Client: My target is sulfur reduction protein DsrE from Nitrospirota: MSRYLVVASRDIAEYKGGDSLFDLSESLGKNQGNVFLFLVENGVLCARENSHFSSRMTDLASVGIQILADDVSCRARGIRRLTPGVHFSGMDELADAIGLGFDNIYWY

My starting binder is a nanobody: QWQLVESGGGLVQAGGSLRLSCTASGRTISNDVMGWYRQTAGNEREWVASIIDGVLTRYADSVKGRFTISRDNAKNTVYLQMNSLKPEDTAVYYCAAGEQISPAFDYGEDDVSWGQGTPVTVSS

Predicted starting complex, target first:
């Protein structure tokens, strides 16, 4: 099974490429890929509970995408709760995931 | 109605090993982030380790390289293998479960599910 990492650092509400992030992640997940979507810095904003993107994030999780939000970035932005299906993570976990090997890494 | 139950604690000499277990009853924890915390008298609970899925693990600096967290979803159980134990590892160890737990936040009784704790004593 292919393994993909998608790293997002920008607030998708402010960046036109945001739809592309979700569409790529979804396409990879639906094509039997094992996808990790890792949100850092302003990329965590879309994952907060009850954001405008909560329904889209739930849809991504429903196709098996592992959605991870950097907890330090969340704390700095006052985000204590995430959309259901999204998990807090950290840079150590990202490093461990990279050590497992990925078929491709996409940076947004 | 549902609970987390820790086991495997005890008295061990410095340099020794223990394996803690935490089994959930009354609900499935496969979608939860599972964690281990520890507490000494007069101090706040200290995060020790967390596991997301069966693969993504995270450890406090003080235990990295010595402790290993793992889970067996078929047994509804999470484990903490503690090797090369030191007297400063002496504490009551608590299992925690929640979809969104993280060492970046402090949690009270209402935020996550906690076990009752299992004491570990490491003698010099």
């Amino acid at each position: 099974m292919s393994r993909y990492l998608v790293v997002a650092s920008r607030d998708i509400a402010e960046y036109k490429g945001g739809d592309s992030l979700f569409d790529l992640s979804e396409s990879l997940g639906k094509n039997q890929g094992n996808v990790f979507l890792f949100l850092v810095e302003n990329g965590v904003l879309c994952a907060r509970e009850n954001s405008h993107f909560s329904s889209r994030m739930t849809d991504l999780a429903s196709v098996g995408i592992q959605i991870l939000a950097d907890d330090v970035s969340c704390r700095a932005r006052g985000i204590r709760r995430l959309t259901p299906g999204v998990h807090f993570s950290g840079m150590d976990e990202l490093a461990d995931a990279i050590g497992l090997g990925f078929d491709n890494i996409y940076w947004y | 109605q549902w609970q987390l139950v820790e086991s495997g604690g005890g008295l061990v000499q410095a340099g020794g090993s223990l394996r803690l277990s935490c089994t959930a009853s009354g609900r499935t924890i496969s979608n939860d982030v599972m964690g281990w915390y520890r507490q000494t008298a007069g101090n706040e609970r200290e995060w020790v380790a967390s596991i997301i899925d069966g693969v993504l693990t995270r450890y406090a600096d003080s235990v990295k390289g010595r402790f290993t967290i793992s889970r067996d979803n078929a047994k509804n159980t999470v484990y903490l293998q503690m090797n090369s134990l030191k007297p400063e590892d002496t504490a009551v160890y608590y299992c925690a479960a929640g979809e969104q737990i993280s060492p970046a936040f402090d949690y009270g009784e209402d935020d996550v599910s906690w076990g009752q704790g299992t004491p570990v004593t490491v003698s010099s």

Where does it sit?

Consultant: Over the target's strand residues Leu68, His87 and Phe88, the loop from Ile79 to Val86, and the charged helix residues Asp71, Arg75 and Glu93. The binder reaches them mainly through its CDR2 and CDR3 loops. Numbering is sequential along each chain, not an antibody scheme. All structures and binding effects here are inferred by computation, not observed.

Client: Can you tell me whether Y107Q damages the interface?

Consultant: No, it is predicted to benefit binding, and this mutant becomes the running best. In CDR3, tyrosine and glutamine alike only graze target Arg80, so the local contacts explain little. The benefit may be indirect, as binder Asp111 gains a salt bridge to target Arg81.

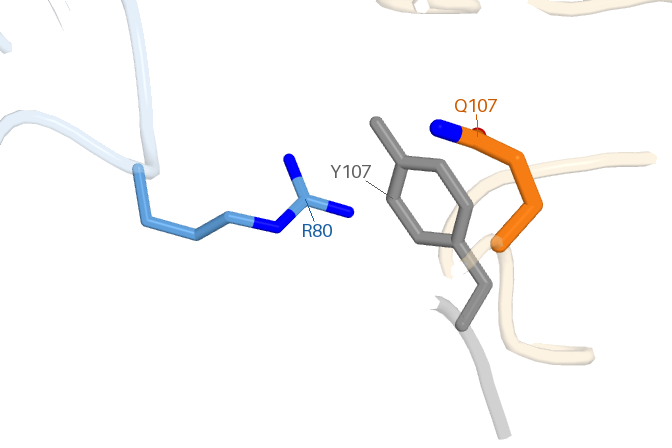
Y107Q beside target Arg80, with the old side chain gray, the new one orange and target residues blue. Throughout, dashed lines are the polar contacts of just the one model drawn; only those that persist from model to model count as bonds in the text.

Client: I'm considering ordering Q100S with P103K. Better or worse than the running best?

Consultant: Far worse; predicted binding drops, and no reliable complex emerges. Binder Gln100 hydrogen-bonds to the target's Leu82 backbone and rests against its Phe88, while binder Pro103 skims target Asp71. Serine may be too short, or losing proline may loosen CDR3.

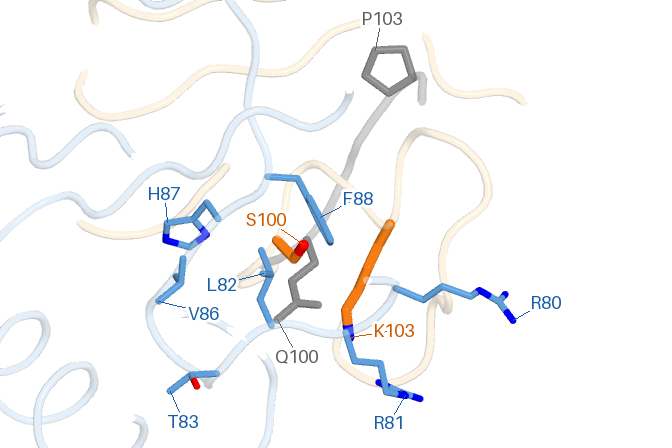
Q100S and P103K with target residues including Leu82 and Phe88.

Client: Hypothetically, would P103Y plus A104Y make binding worse or better?

Consultant: Much worse in the prediction, which cannot place the binder with confidence. Binder Ala104 nestles against target Asp71 and Arg75, its backbone hydrogen-bonding to the latter. Two bulky rings probably crowd this close approach.

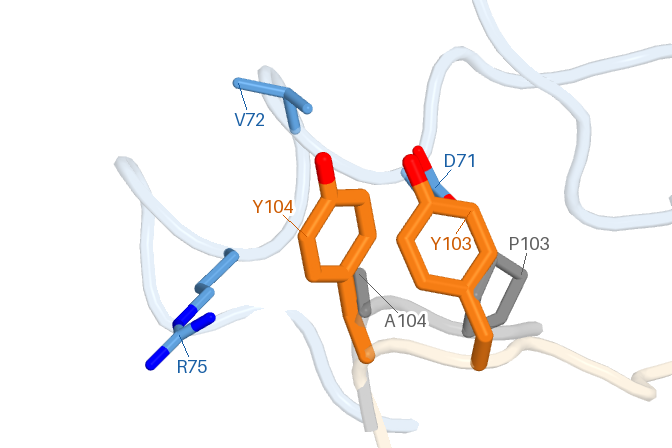
P103Y and A104Y with target Asp71, Val72 and Arg75.

Client: Does I52T make the binder stickier?

Consultant: No, it is modelled as about equally sticky, and is not kept. The smaller threonine in CDR2 still touches target His87 but loses target Leu68, and binder Glu99 loses hydrogen bonds. Isoleucine's extra hydrophobic contact seems dispensable.

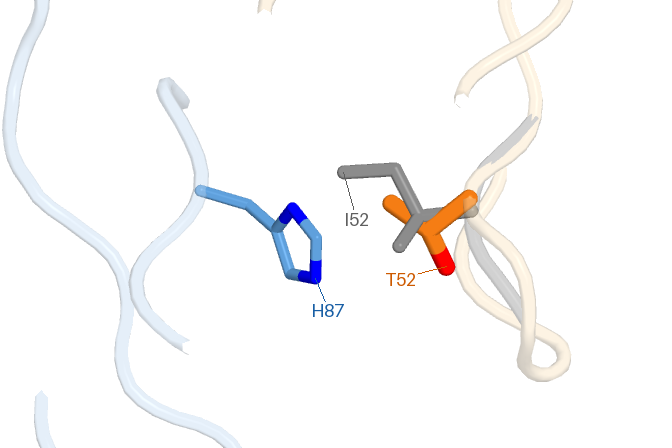
I52T beside target His87, with the old binder laid onto the new pose.

Client: True or false: D53P, L56A and R58I together would favor binding.

Consultant: False; they are predicted to disfavor it heavily, leaving no dependable pose. In the running best, binder Asp53 meets target Gln66, and binder Leu56 meets target Phe36, Glu93 and Ala97. Binder Arg58 forms salt bridges with target Asp71 and Glu93. Losing that charge is a plausible cause, but the three CDR2 changes cannot be separated.

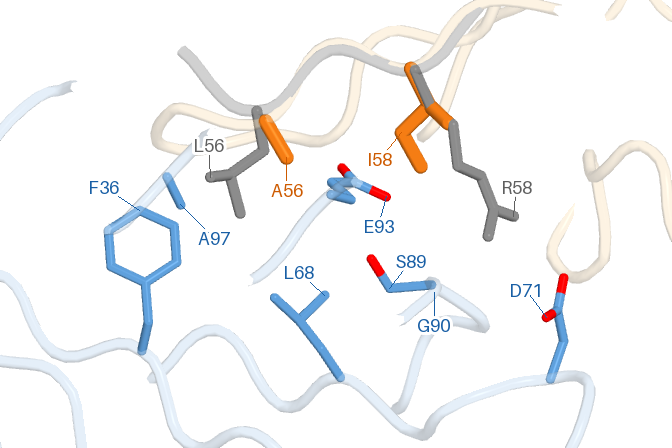
R58I and L56A on the earlier pose, with target Phe36, Asp71 and Glu93.

Client: Does a mutant with E99N, P103Y and A104H retain, exceed or fall short of the running best's binding?

Consultant: It is expected to fall far short, with no convincing placement. Binder Glu99 hydrogen-bonds to the target's Gly85 backbone, which the shorter asparagine may miss. Rings at binder positions 103 and 104 could again cause crowding.

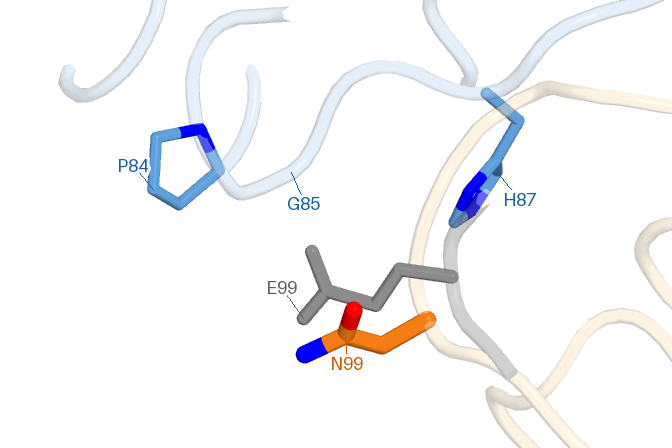
E99N on the earlier pose, with target Pro84, Gly85 and His87.

Client: Would D106P with D111I damage the interface?

Consultant: Yes, predicted binding suffers. Binder Pro106 brushes target Arg75 where the aspartate brushes target Arg80, and binder Ile111 gives up the salt bridge to target Arg81. Binder Glu99 and Gln100 also lose hydrogen bonds. New salt bridges, including those from binder Glu109 and Asp110 to target Arg80, apparently do not compensate.

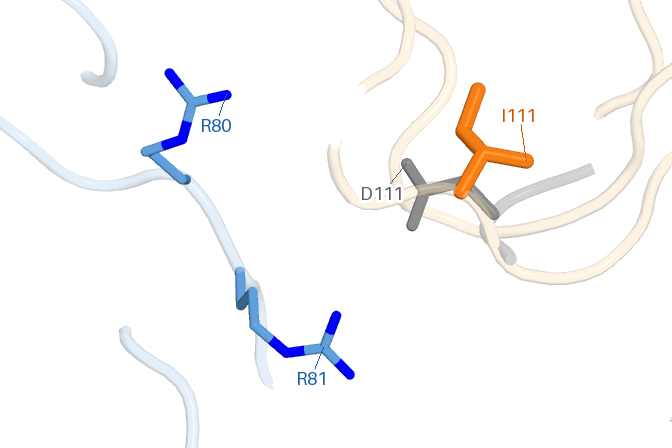
D111I with target Arg80 and Arg81.

Client: If I order D111T alone, does it bind better or worse?

Consultant: Worse; computed binding drops. Threonine hardly reaches target Arg81, and the salt bridge is gone, although binder Phe105 gains contact with target Ile79. This suggests that negative charge matters beside the target's basic loop.

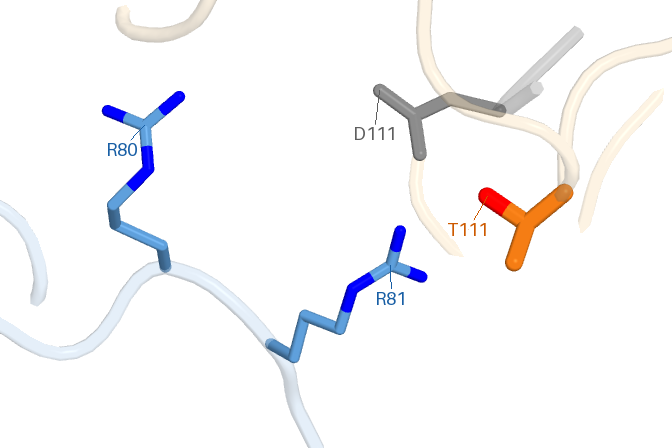
D111T with target Arg80 and Arg81.

Client: Suppose I combine D53N, A104S and F105M. Worse or better?

Consultant: Far worse, by prediction, with no settled binding mode. Binder Phe105 lies among target Cys74, Arg75, Arg80 and Phe88, where flexible methionine may replace a flat ring poorly. The other mutations could also disturb contacts with target Gln66, Asp71 and Arg75.

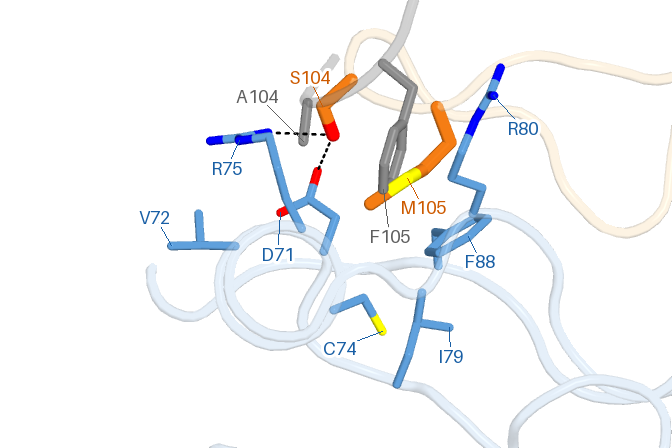
F105M and A104S with target residues including Asp71, Arg75 and Phe88.

Client: Is the binder stickier with R58Y and S102F?

Consultant: No, it is modelled as much less sticky, and its position is uncertain. Both original residues engage target Asp71, binder Arg58 by a salt bridge and binder Ser102 by a hydrogen bond. Tyrosine lacks the charge and phenylalanine the hydroxyl, so that carboxylate probably loses its partners.

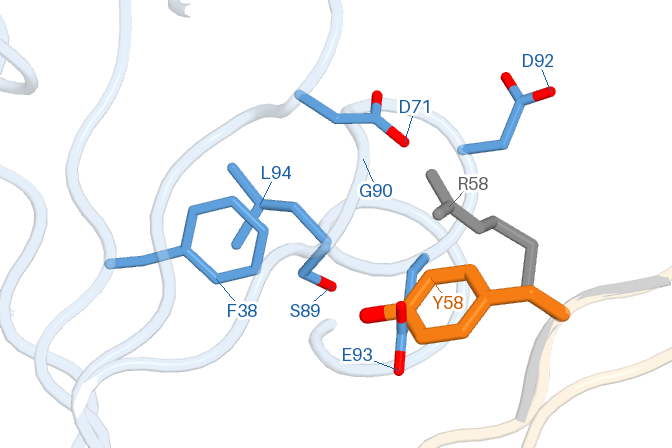
R58Y on the earlier pose, with target Asp71, Ser89 and Glu93.

Client: True or false: I52T, F105Y and Q107Y would favor binding.

Consultant: True, as predicted, and all three enter the running best. Binder Tyr105 keeps a ring against target Arg75, Arg80 and Phe88, and adds hydrogen bonds to the backbones of target Arg75 and Ile79. Binder Thr52 keeps target His87 but loses Leu68, while the restored binder Tyr107 makes only glancing contact. Tyr105's hydroxyl is an attractive explanation, but no mutant isolates it.

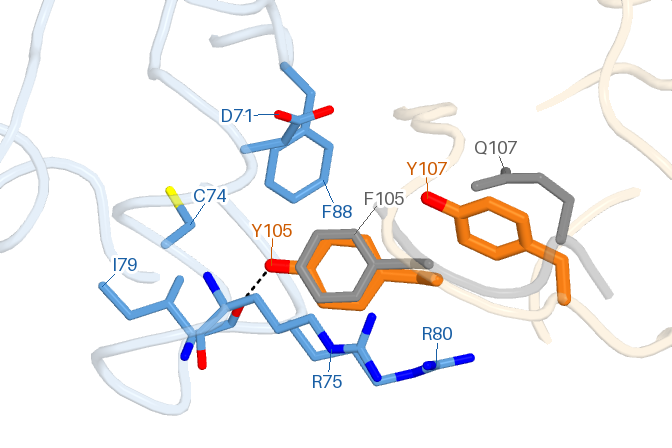
F105Y and Q107Y with target Arg75, Ile79, Arg80 and Phe88.

Client: Does Y105P retain, exceed or fall short of that binding?

Consultant: It falls far short in the prediction, with no credible complex. Proline offers neither the aromatic surface nor the hydroxyl that binder Tyr105 presents to the target, and it may bend CDR3.

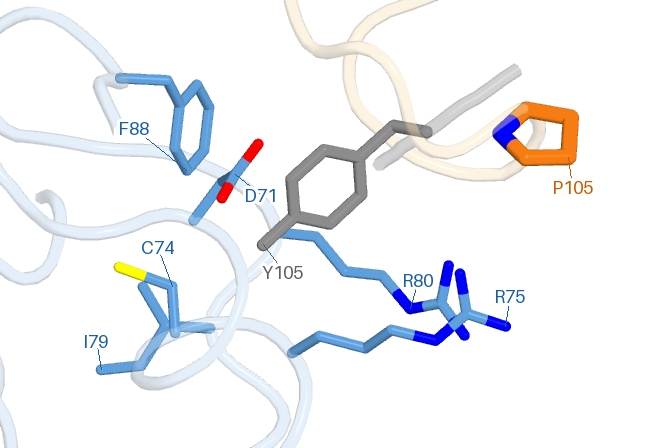
Y105P with target Arg75, Ile79, Arg80 and Phe88.

Client: Can you say whether D111W harms the interface?

Consultant: Yes, binding is expected to suffer badly, and no trustworthy pose remains. Binder Asp111 now pairs with target Arg80. Tryptophan removes that charge, and its bulk may add a further penalty.

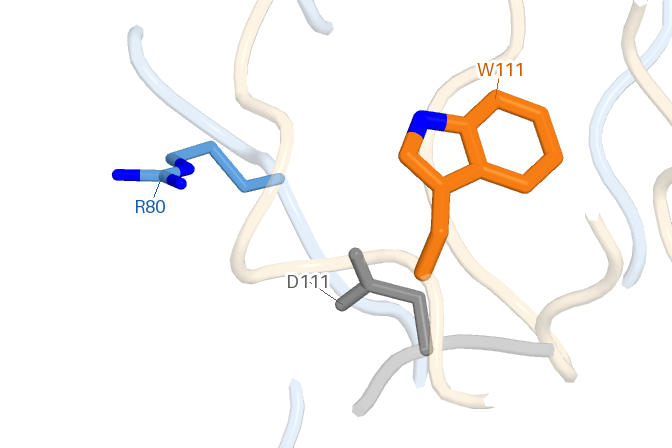
D111W beside target Arg80.

Client: I'm weighing T52L with Y105K. Better or worse?

Consultant: Far worse; predicted binding drops and the binder finds no clear seat. Lysine replaces binder Tyr105's ring with a positive charge near target Arg75 and Arg80, which probably repel it. Leucine's effect beside target His87 cannot be separated out.

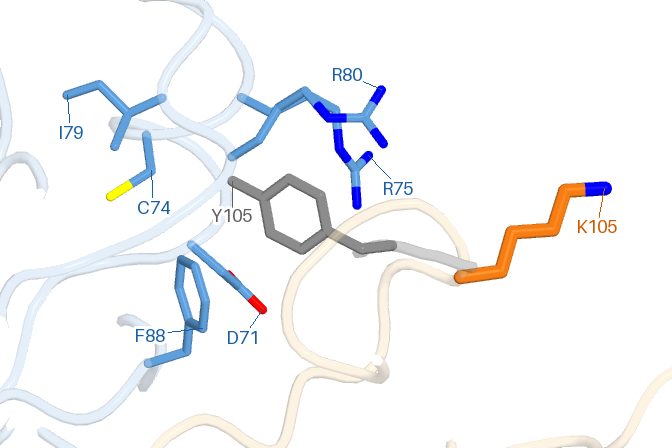
Y105K with target Arg75, Arg80 and Phe88.

Client: Would Q100M, hypothetically, make binding worse or better?

Consultant: Worse, as modelled. Methionine still lies against target Leu82 and Phe88, but loses glutamine's hydrogen bonds to the backbones of target Leu82, Thr83 and Val86. Since the side chains are similar in size, the amide appears to be what matters. A new salt bridge from binder Lys64 to target Asp92 does not make up for it.

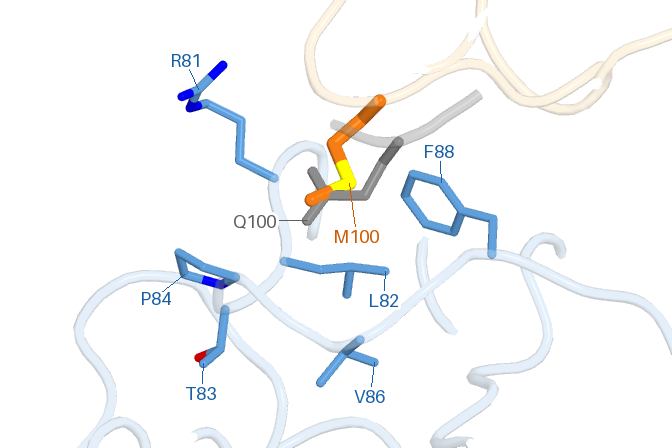
Q100M with target Leu82, Thr83, Val86 and Phe88.

Client: Do V55G and E99Q make it stickier?

Consultant: Yes, it is predicted to be stickier, and both join the running best. Binder position 99 trades a salt bridge with target Arg81 for contact with target Pro84. Neither valine nor glycine at binder position 55 touches the target consistently. The contacts do not readily explain the gain, and either mutation could be responsible.

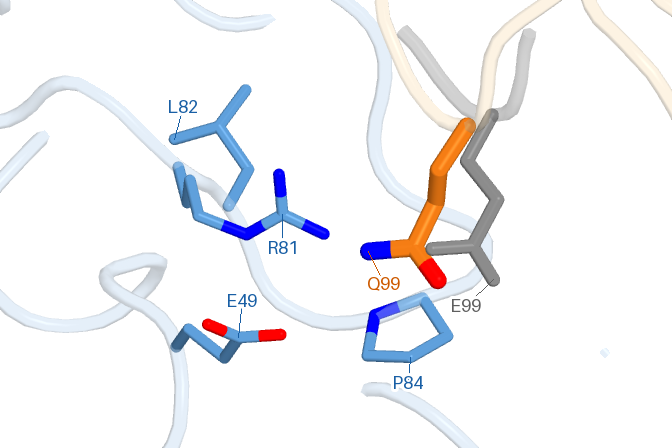
E99Q with target Glu49, Arg81, Leu82 and Pro84.

Client: True or false: R58K with D106Y would favor binding.

Consultant: False; the prediction strongly disfavors it and yields no reliable arrangement. Lysine keeps the charge but may not span target Asp71 and Glu93 as arginine's broad guanidinium does. Binder Asp106 hydrogen-bonds to target Arg80 through its backbone, which tyrosine could displace.

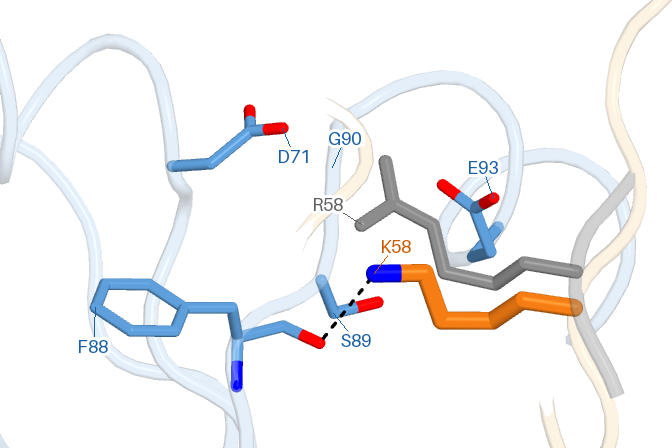
R58K with target Asp71, Ser89 and Glu93.

Client: Does T52L with A104S match, exceed or fall short of the running best?

Consultant: Its computed binding falls far short. Binder Leu52 still meets target His87, but binder Ser104 only skims target Asp71 and Arg75, without alanine's backbone hydrogen bond. Binder Tyr105 also loses its hold on target Arg75. The losses cluster around the serine, suggesting a tight fit there, though leucine may contribute.

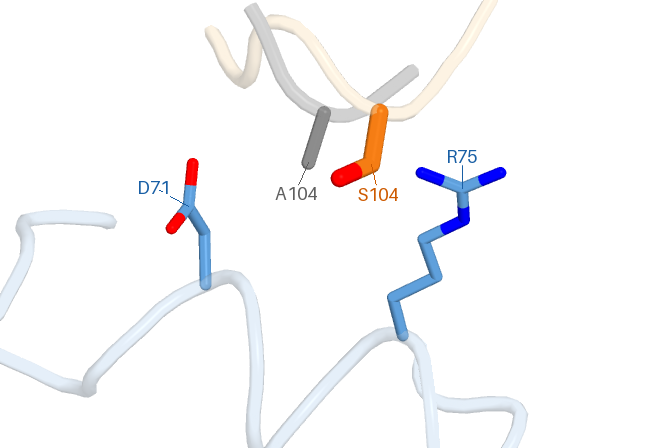
A104S with target Asp71 and Arg75.

Client: Would D53N, P103G and Y105P damage the interface?

Consultant: Yes, predicted binding suffers greatly. Binder Gly103 and Pro105 make no lasting target contact, so the tyrosine's interactions vanish. The binder shifts, and its Arg58 loses the salt bridge to target Asp71. Binder Asn53 engages target His87 more extensively than aspartate does, but that apparently cannot replace the CDR3 anchor.

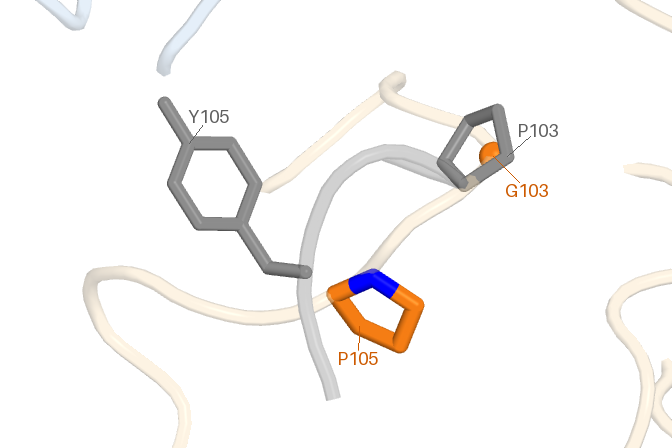
Y105P and P103G, with the old binder laid onto the new pose.

Client: Which design comes out best overall?

Consultant: The one carrying I52T, V55G, E99Q and F105Y, with binder position 107 back to tyrosine. It has a confidently modelled interface and is predicted to bind far better than the start: QWQLVESGGGLVQAGGSLRLSCTASGRTISNDVMGWYRQTAGNEREWVASITDGGLTRYADSVKGRFTISRDNAKNTVYLQMNSLKPEDTAVYYCAAGQQISPAYDYGEDDVSWGQGTPVTVSS

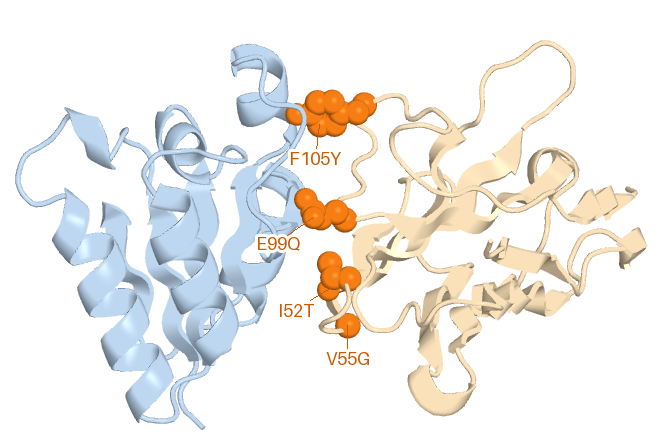
The final complex, with the target pale blue, the binder pale orange and side chains that differ from the start as orange spheres.

Client: What does this target want from a binder?

Consultant: The predictions favor a CDR3 that fits closely and hydrogen-bonds to the target's backbone. That means an aromatic ring at binder position 105, preferably tyrosine, among target Arg75, Ile79, Arg80 and Phe88, and glutamine's amide at binder position 100. They also favor complementary charges: binder Asp111 near target Arg80 and Arg81, and binder Arg58 between target Asp71 and Glu93. The compact binder stretch Ser102, Pro103 and Ala104 looks worth keeping, although evidence for it and for Arg58 comes only from combined mutations. Binder position 52 accepts isoleucine or threonine.

They argue against bulky rings at binder positions 102 to 104, proline or lysine at 105, losing the amide at 100 and removing the acid at 111. Even conservative swaps such as R58K and A104S deserve caution, since every mutant containing either is predicted to bind far worse.